Designing a minibinder against a peptidyl-prolyl cis-trans isomerase

This peptidyl-prolyl cis-trans isomerase mixes greasy side chains with charged ones and ends in a tail rich in glycine and cysteine. A binder must cover nonpolar surface without stranding polar groups away from water. All structures and binding effects described here were computed, and however believable, they remain predictions.

Target sequence: MKISENKFVSLAYTLTVDGQVADQATAERPLEFVYGVGMLLPKFEEFIAGKEAGEKFEFVLTPAEGYGEINPQAVVNLPKDVFMVDGAIPDDMLVAGNVLPMADQNGNRLMGTVKAVNENDVTMDFNHPMAGKTLNFTGDILGVREAKPEDMMPAGGCSCGSGSCGCEGGDCGDGGCGDGCGCH

Starting binder, 71 residues: SYARYYRRLRRYAKRFRGYRRAFLLIALAYFLNGEYSERTIRRFFYYLRRYDRTGDPRYFDRAVAALYGLP

Co-folded model of the target and the binder:
Amino acid sequence: MKISENKFVSLAYTLTVDGQVADQATAERPLEFVYGVGMLLPKFEEFIAGKEAGEKFEFVLTPAEGYGEINPQAVVNLPKDVFMVDGAIPDDMLVAGNVLPMADQNGNRLMGTVKAVNENDVTMDFNHPMAGKTLNFTGDILGVREAKPEDMMPAGGCSCGSGSCGCEGGDCGDGGCGDGCGCH
Amino acid sequence: SYARYYRRLRRYAKRFRGYRRAFLLIALAYFLNGEYSERTIRRFFYYLRRYDRTGDPRYFDRAVAALYGLP
């Protein structure tokens, strides 16, 4: 079965950036997605189009084809008090390399990386982590099947067939059916 | 729906410490209000569960990467 629109794809990959592995999915924990509905980078989907299970792939994306160019204006210094949660700065929060979800004054959601922690402020980088990067992908197509309706469904619900997992909006815990939305 | 996502995030936040706990508390306030696809949310929680079970920080990093849309 060939990769095409509305196929469910399972694949393994290694992303290499600047000669180092930056991200990986393996046969034990593959990347799984519905093809042709915008779940992945358009150029990534383009390079795997028409491939079958057992086929390998290798391709390179420019920054423009990937996650964009660096915006220097997205690197800013913020006062430390903007990082308070419930009246305190959480332990280990302000450490170089940490990614923090934040909001601007209009409520727009941003994710920023701590670049430096200074005496009175924090240098934050709000660029995508892969902005300005050339992306080297290698990998294997592990499986291709027709997408099922549940592959397109919102992930918020418990869809246990019998209801024995007890996921009715209450606290299901981490027992046999998993956390409240992990039922199979 | 939103109630299940918020409850699930709060449960993980009670188990996690420091930065990773803070990340989940902030994500609960801002990031799961319907702006992410069900697939993205599913991938996020898949990796959070792996981090919770193993303690391997690479799983948390992959959960964060899922929110960035990698790949």

Each design was compared with the reference, the best design up to that point. Mutations always refer to the binder. The starting binder had no reliable placement on the target, so its residues had no contacts that could be trusted.

The first design made R4→Y + Y59→N, in helices 1 and 4. It ranked lower. It found no dependable position either, so contacts could not explain the drop.

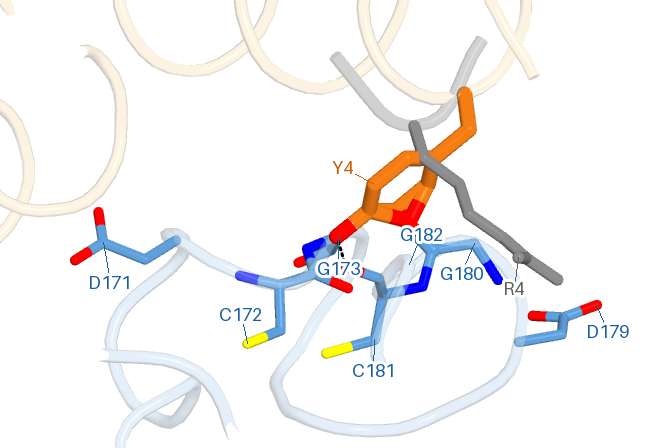
R4→Y near target D171, C172 and C181, with the old side chain gray, the new one orange and target residues blue. The close-ups each come from a single predicted structure, whose polar contacts are dashed; the text goes by what most predictions agree on, which may be fewer bonds.

R62→M + P71→K removed a charge from helix 4 and added one at the binder's last residue. The pair was predicted to impair binding, and the placement stayed uncertain.

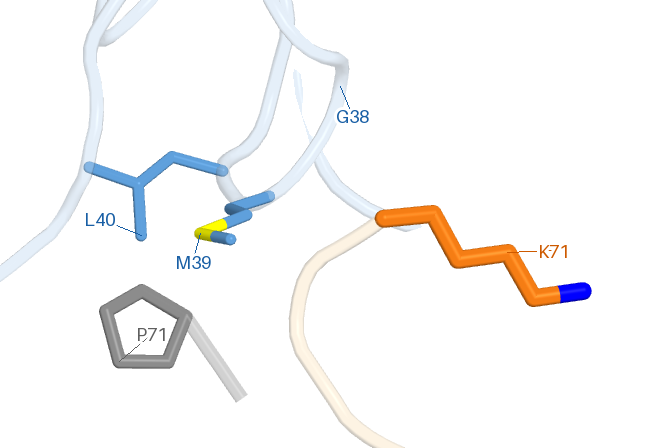
P71→K near target G38, M39 and L40, with the old binder laid onto the new pose.

Y46→F + P71→R took a hydroxyl from helix 3 and put arginine at the chain's end. The modelled interaction got weaker, again without a trustworthy interface.

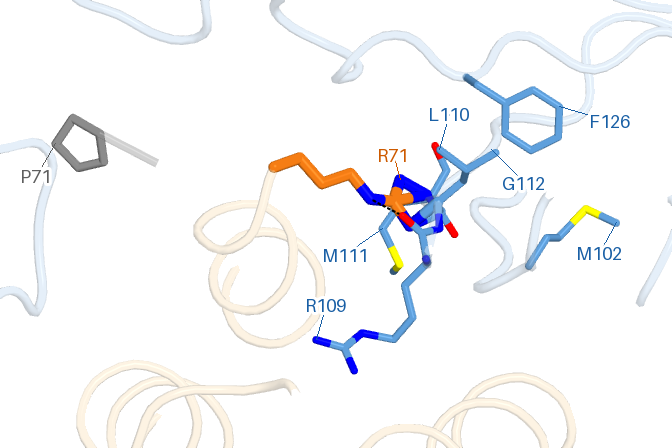
P71→R near target R109, L110 and M111, with the old binder laid onto the new pose.

S1→M + Y36→D changed the first residue and the loop after helix 2. The ranking hardly moved, and the reference was kept. M1 made no lasting contact, while D36 formed a salt bridge with target R109. Such an ion pair may gain little because both partners must shed water.

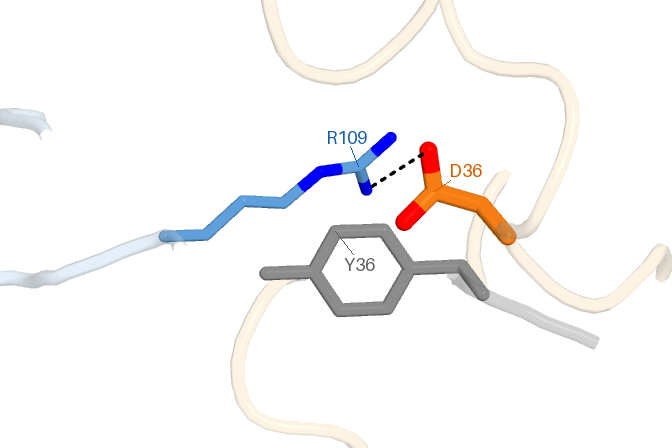
Y36→D with target R109.

R8→H + Y36→F replaced an arginine in helix 1 and removed the loop tyrosine's hydroxyl. Predicted binding was essentially unchanged, with no settled pose.

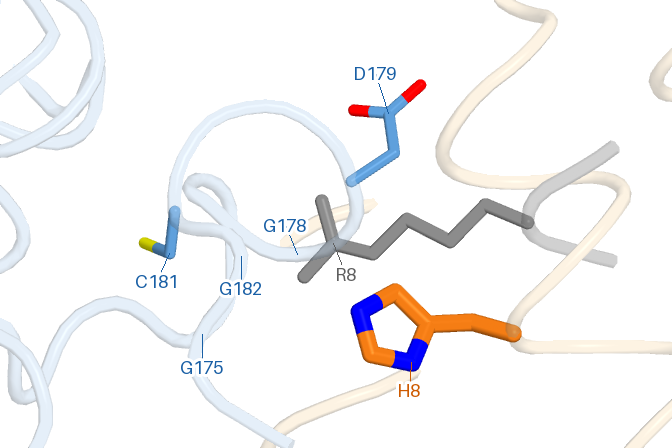
R8→H near target G175, D179 and C181.

I26→D + L70→M introduced an acid in helix 2 and a flexible side chain near the binder's end. This design ranked lower, and its position was too doubtful to show why.

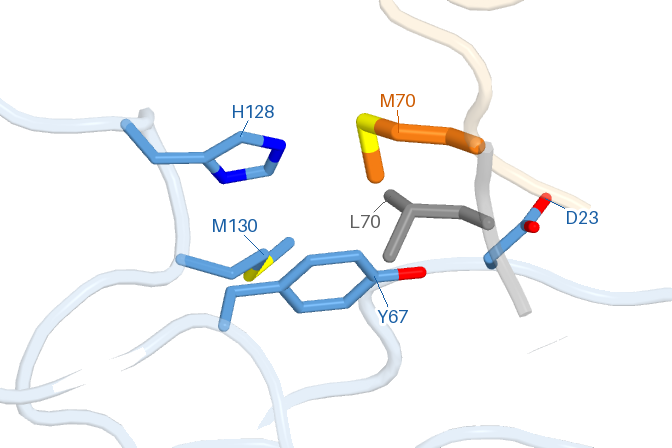
L70→M near target D23, Y67, H128 and M130.

R4→Q + R7→K exchanged two helix 1 arginines for smaller polar residues. The result ranked about level with the reference and still lacked a definite placement.

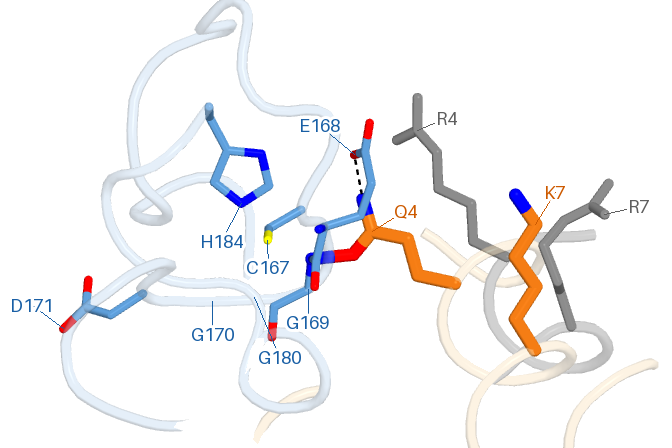
R4→Q + R7→K near target E168, D171 and H184.

Y5→R + L32→V added a charge to helix 1 and shortened a side chain in helix 2. The modelled interaction weakened, with no reliable contacts to interpret.

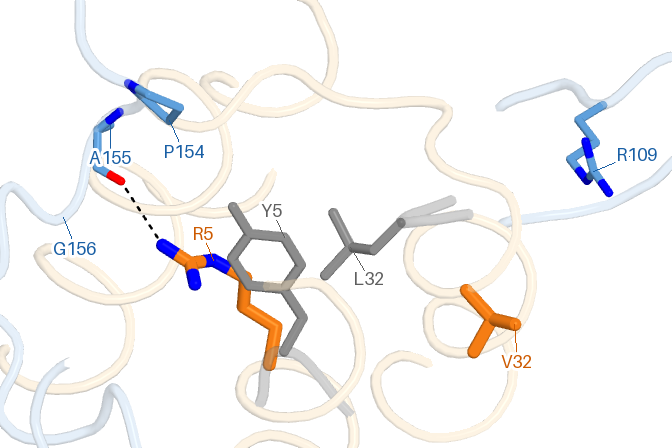
Y5→R + L32→V near target R109, P154, A155 and G156.

R15→V + Y46→F made helices 1 and 3 less polar. Predicted binding stayed much the same, and the pose remained unresolved. Since Y46→F appeared here too, P71→R was the likelier cause of their earlier joint loss.

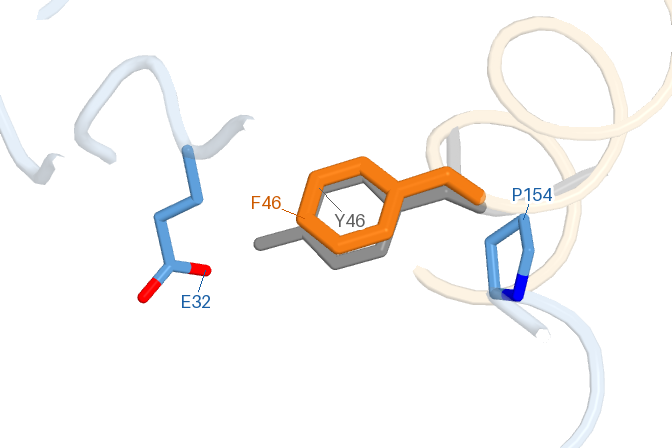
Y46→F near target E32 and P154, with the old binder laid onto the new pose.

R4→F + L67→F placed aromatic rings in helices 1 and 4. This was predicted to impair binding and gave no credible pose, so the starting sequence remained the reference.

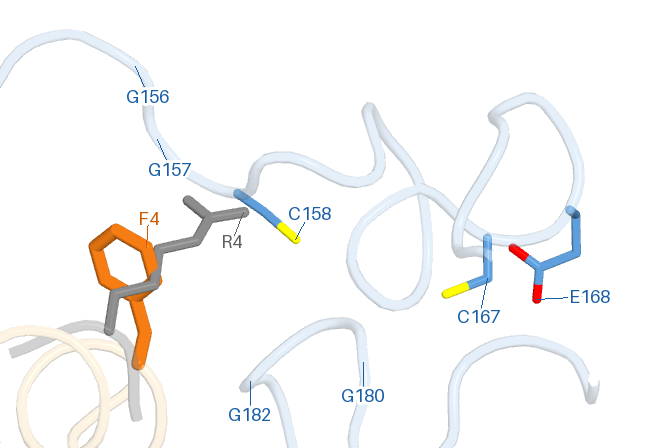
R4→F near target G156, C158 and C167.

R39→Y + L70→F placed aromatic rings in helix 3 and the terminal loop. The design ranked far higher and became the reference, now with a defined pose. Y39 lay against target P30 and L31, and F70 nestled among target D23, Y67, H128 and M130. Broad, rigid rings can cover nonpolar surface at little cost in flexibility, which may have anchored the binder. Neither mutation was tested alone, so they shared the credit.

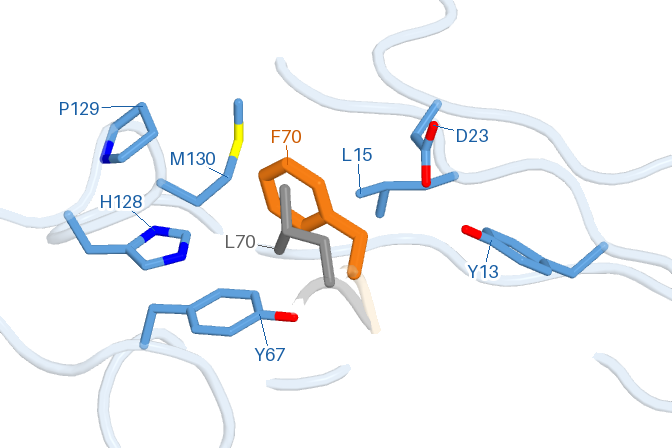
L70→F among target Y13, L15, D23, Y67, H128, P129 and M130.

Y19→R + I26→Y changed helix 2 of this reference. Y19 had touched target D92, M93, N98, V99 and L100, with hydrogen bonds involving backbone atoms to D91, D92 and V99, while I26 rested on target P101. The modelled interaction got much weaker. R19 retained only N98, and the pose shifted. Y26 reached target F83, V85, M93 and P101 and hydrogen-bonded to the F83 backbone, but these gains apparently could not repay the loss of Y19's packing and polar bonds.

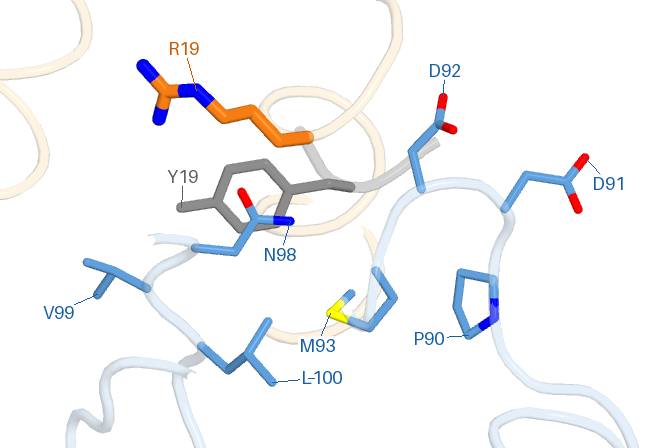
Y19→R beside target D91, D92, M93, N98, V99 and L100.

Y36→W + P71→F enlarged two loop residues. Y36 had shared a backbone hydrogen bond with target A155. P71 had occupied a pocket of target Y13, L31, L40, F44 and F137, its backbone hydrogen-bonding to target L41 and Y67. The pair was predicted to impair binding severely, and the defined pose vanished. Phenylalanine may have been too large for that pocket, though tryptophan could also have contributed.

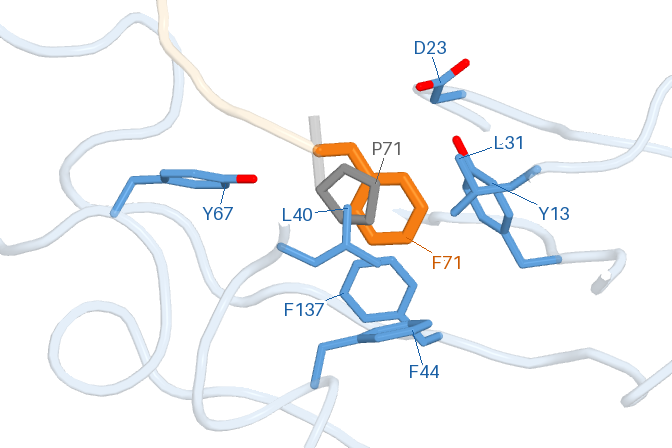
P71→F among target Y13, L31, L40, F44, Y67 and F137.

Y46→E + P71→I replaced the tyrosine lying against target R29 and the same pocket-filling proline. This design ranked far lower and could not be placed reliably. All four replacements for P71, charged or greasy, had come in losing designs, although each had a companion mutation. Proline's compact ring and constrained backbone plausibly suited an enzyme that acts on prolyl bonds.

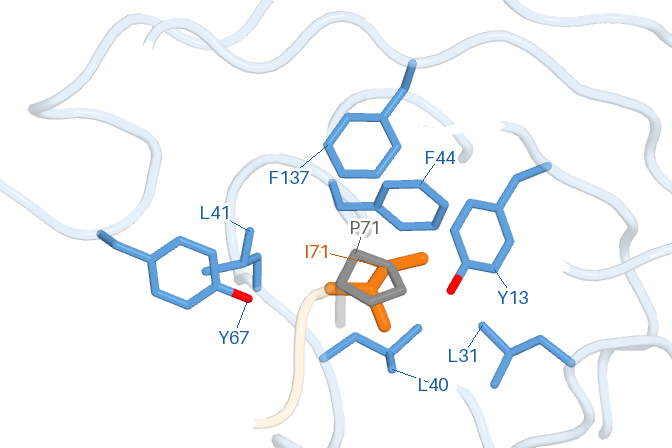
P71→I among target Y13, L31, L40, L41, F44, Y67 and F137.

R11→N + Y68→L altered a helix 1 residue that only grazed target D174 and a helix 4 residue seated on target M111, H128 and P129. Predicted binding became much weaker. N11 had no persistent contact, while L68 kept those three neighbours and added a backbone hydrogen bond to H128. However, the pose moved, and binder P71 lost its contact with target L40 and its bond to target Y67. The smaller leucine may have disturbed how the binder's end sat in the pocket.

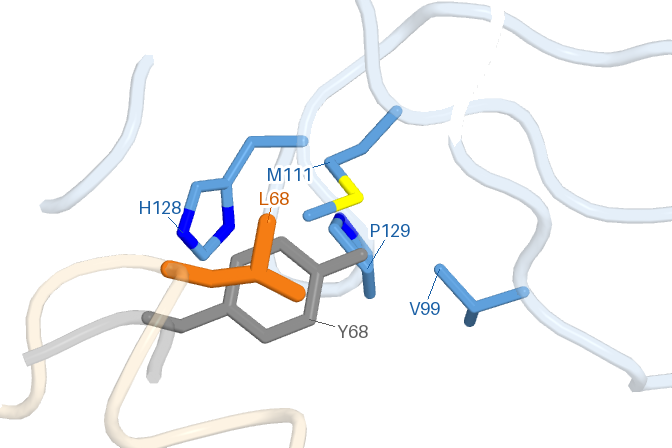
Y68→L beside target V99, M111, H128 and P129.

Y12→F + R53→E changed residues in helices 1 and 3, neither of which consistently touched the target. The design ranked far lower. The replacements made no consistent contacts either, yet the pose shifted, parting binder Y2 from target A155 and binder R49 from target D171. Direct contacts did not explain so large a loss; an effect on the binder's own fold or charge was possible.

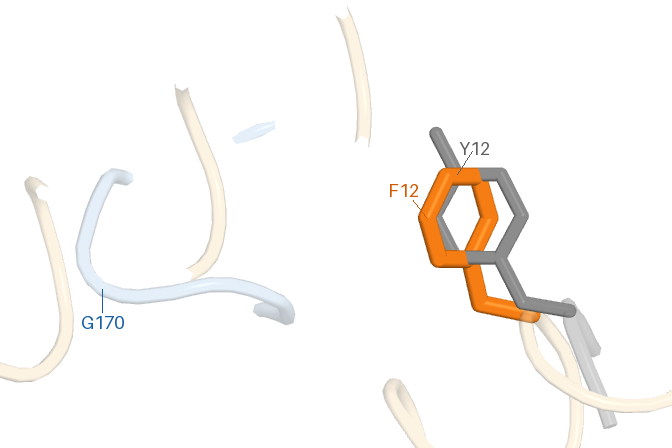
Y12→F near target G170.

I26→R + R49→E replaced the isoleucine on target P101 and a helix 3 arginine that touched target G170 and formed a salt bridge with D171. The pair was predicted to improve binding and became the reference. R26 stayed against P101 and hydrogen-bonded to the backbones of target V82 and P101, while E49 had no stable partner. Elsewhere, binder R8 lost its salt bridge with target D171, Y19 its bond to target D91, and A22 its contact with target P90. Arginine's long chain probably preserved packing while its tip reached backbone carbonyls, though its effect was not separated from that of E49.

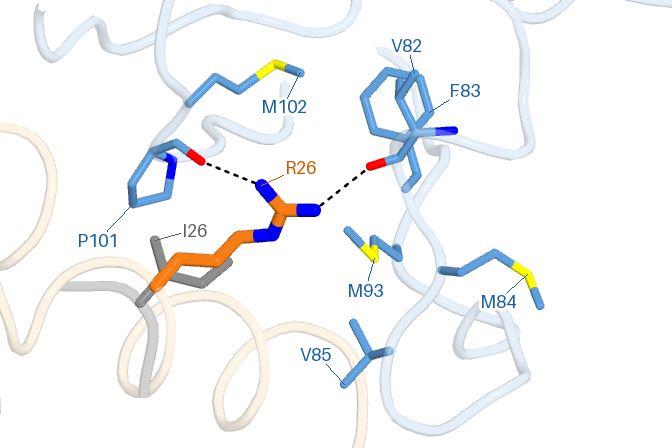
I26→R beside target V82, F83, M93, P101 and M102.

That design was the best overall. It carried I26→R + R39→Y + R49→E + L70→F and ranked far higher than the start, with a confidently predicted interface.

Final binder: SYARYYRRLRRYAKRFRGYRRAFLLRALAYFLNGEYSEYTIRRFFYYLERYDRTGDPRYFDRAVAALYGFP

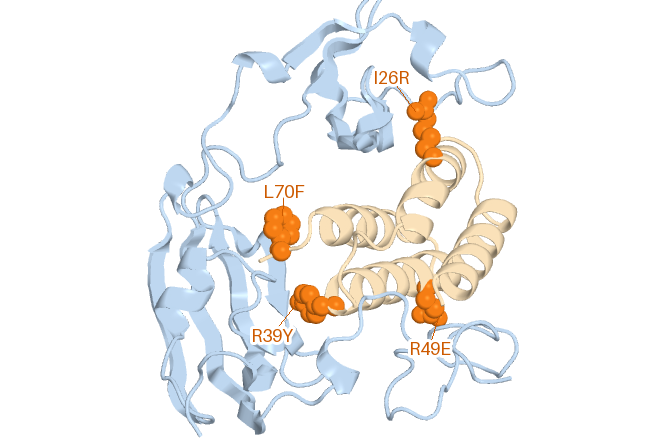
The final complex, with the target pale blue, the binder pale orange and side chains that differ from the start as orange spheres.

The predictions favor a binder that ends in a proline, P71, within the target's hydrophobic pocket, with its backbone bonded to target L41 and Y67. They favor aromatic rings just before it, F70 against target H128 and M130 and Y68 against target M111 and P129. Binder Y19 supplies packing and hydrogen bonds along target D92 to L100, Y39 covers target L31, and R26 offers both a nonpolar stem and hydrogen-bond donors near target V82 and P101. In the final model, binder E35, R42 and R43 also pair with target R109, E32 and D23 respectively, though these positions were never varied.

The predictions disfavor replacing P71, putting a charge in place of Y19 or shrinking Y68, with the caution that every mutation was tested in a pair. Salt bridges to D171 in the target's tail appeared dispensable, whereas binder positions with no target contact were not automatically safe to change.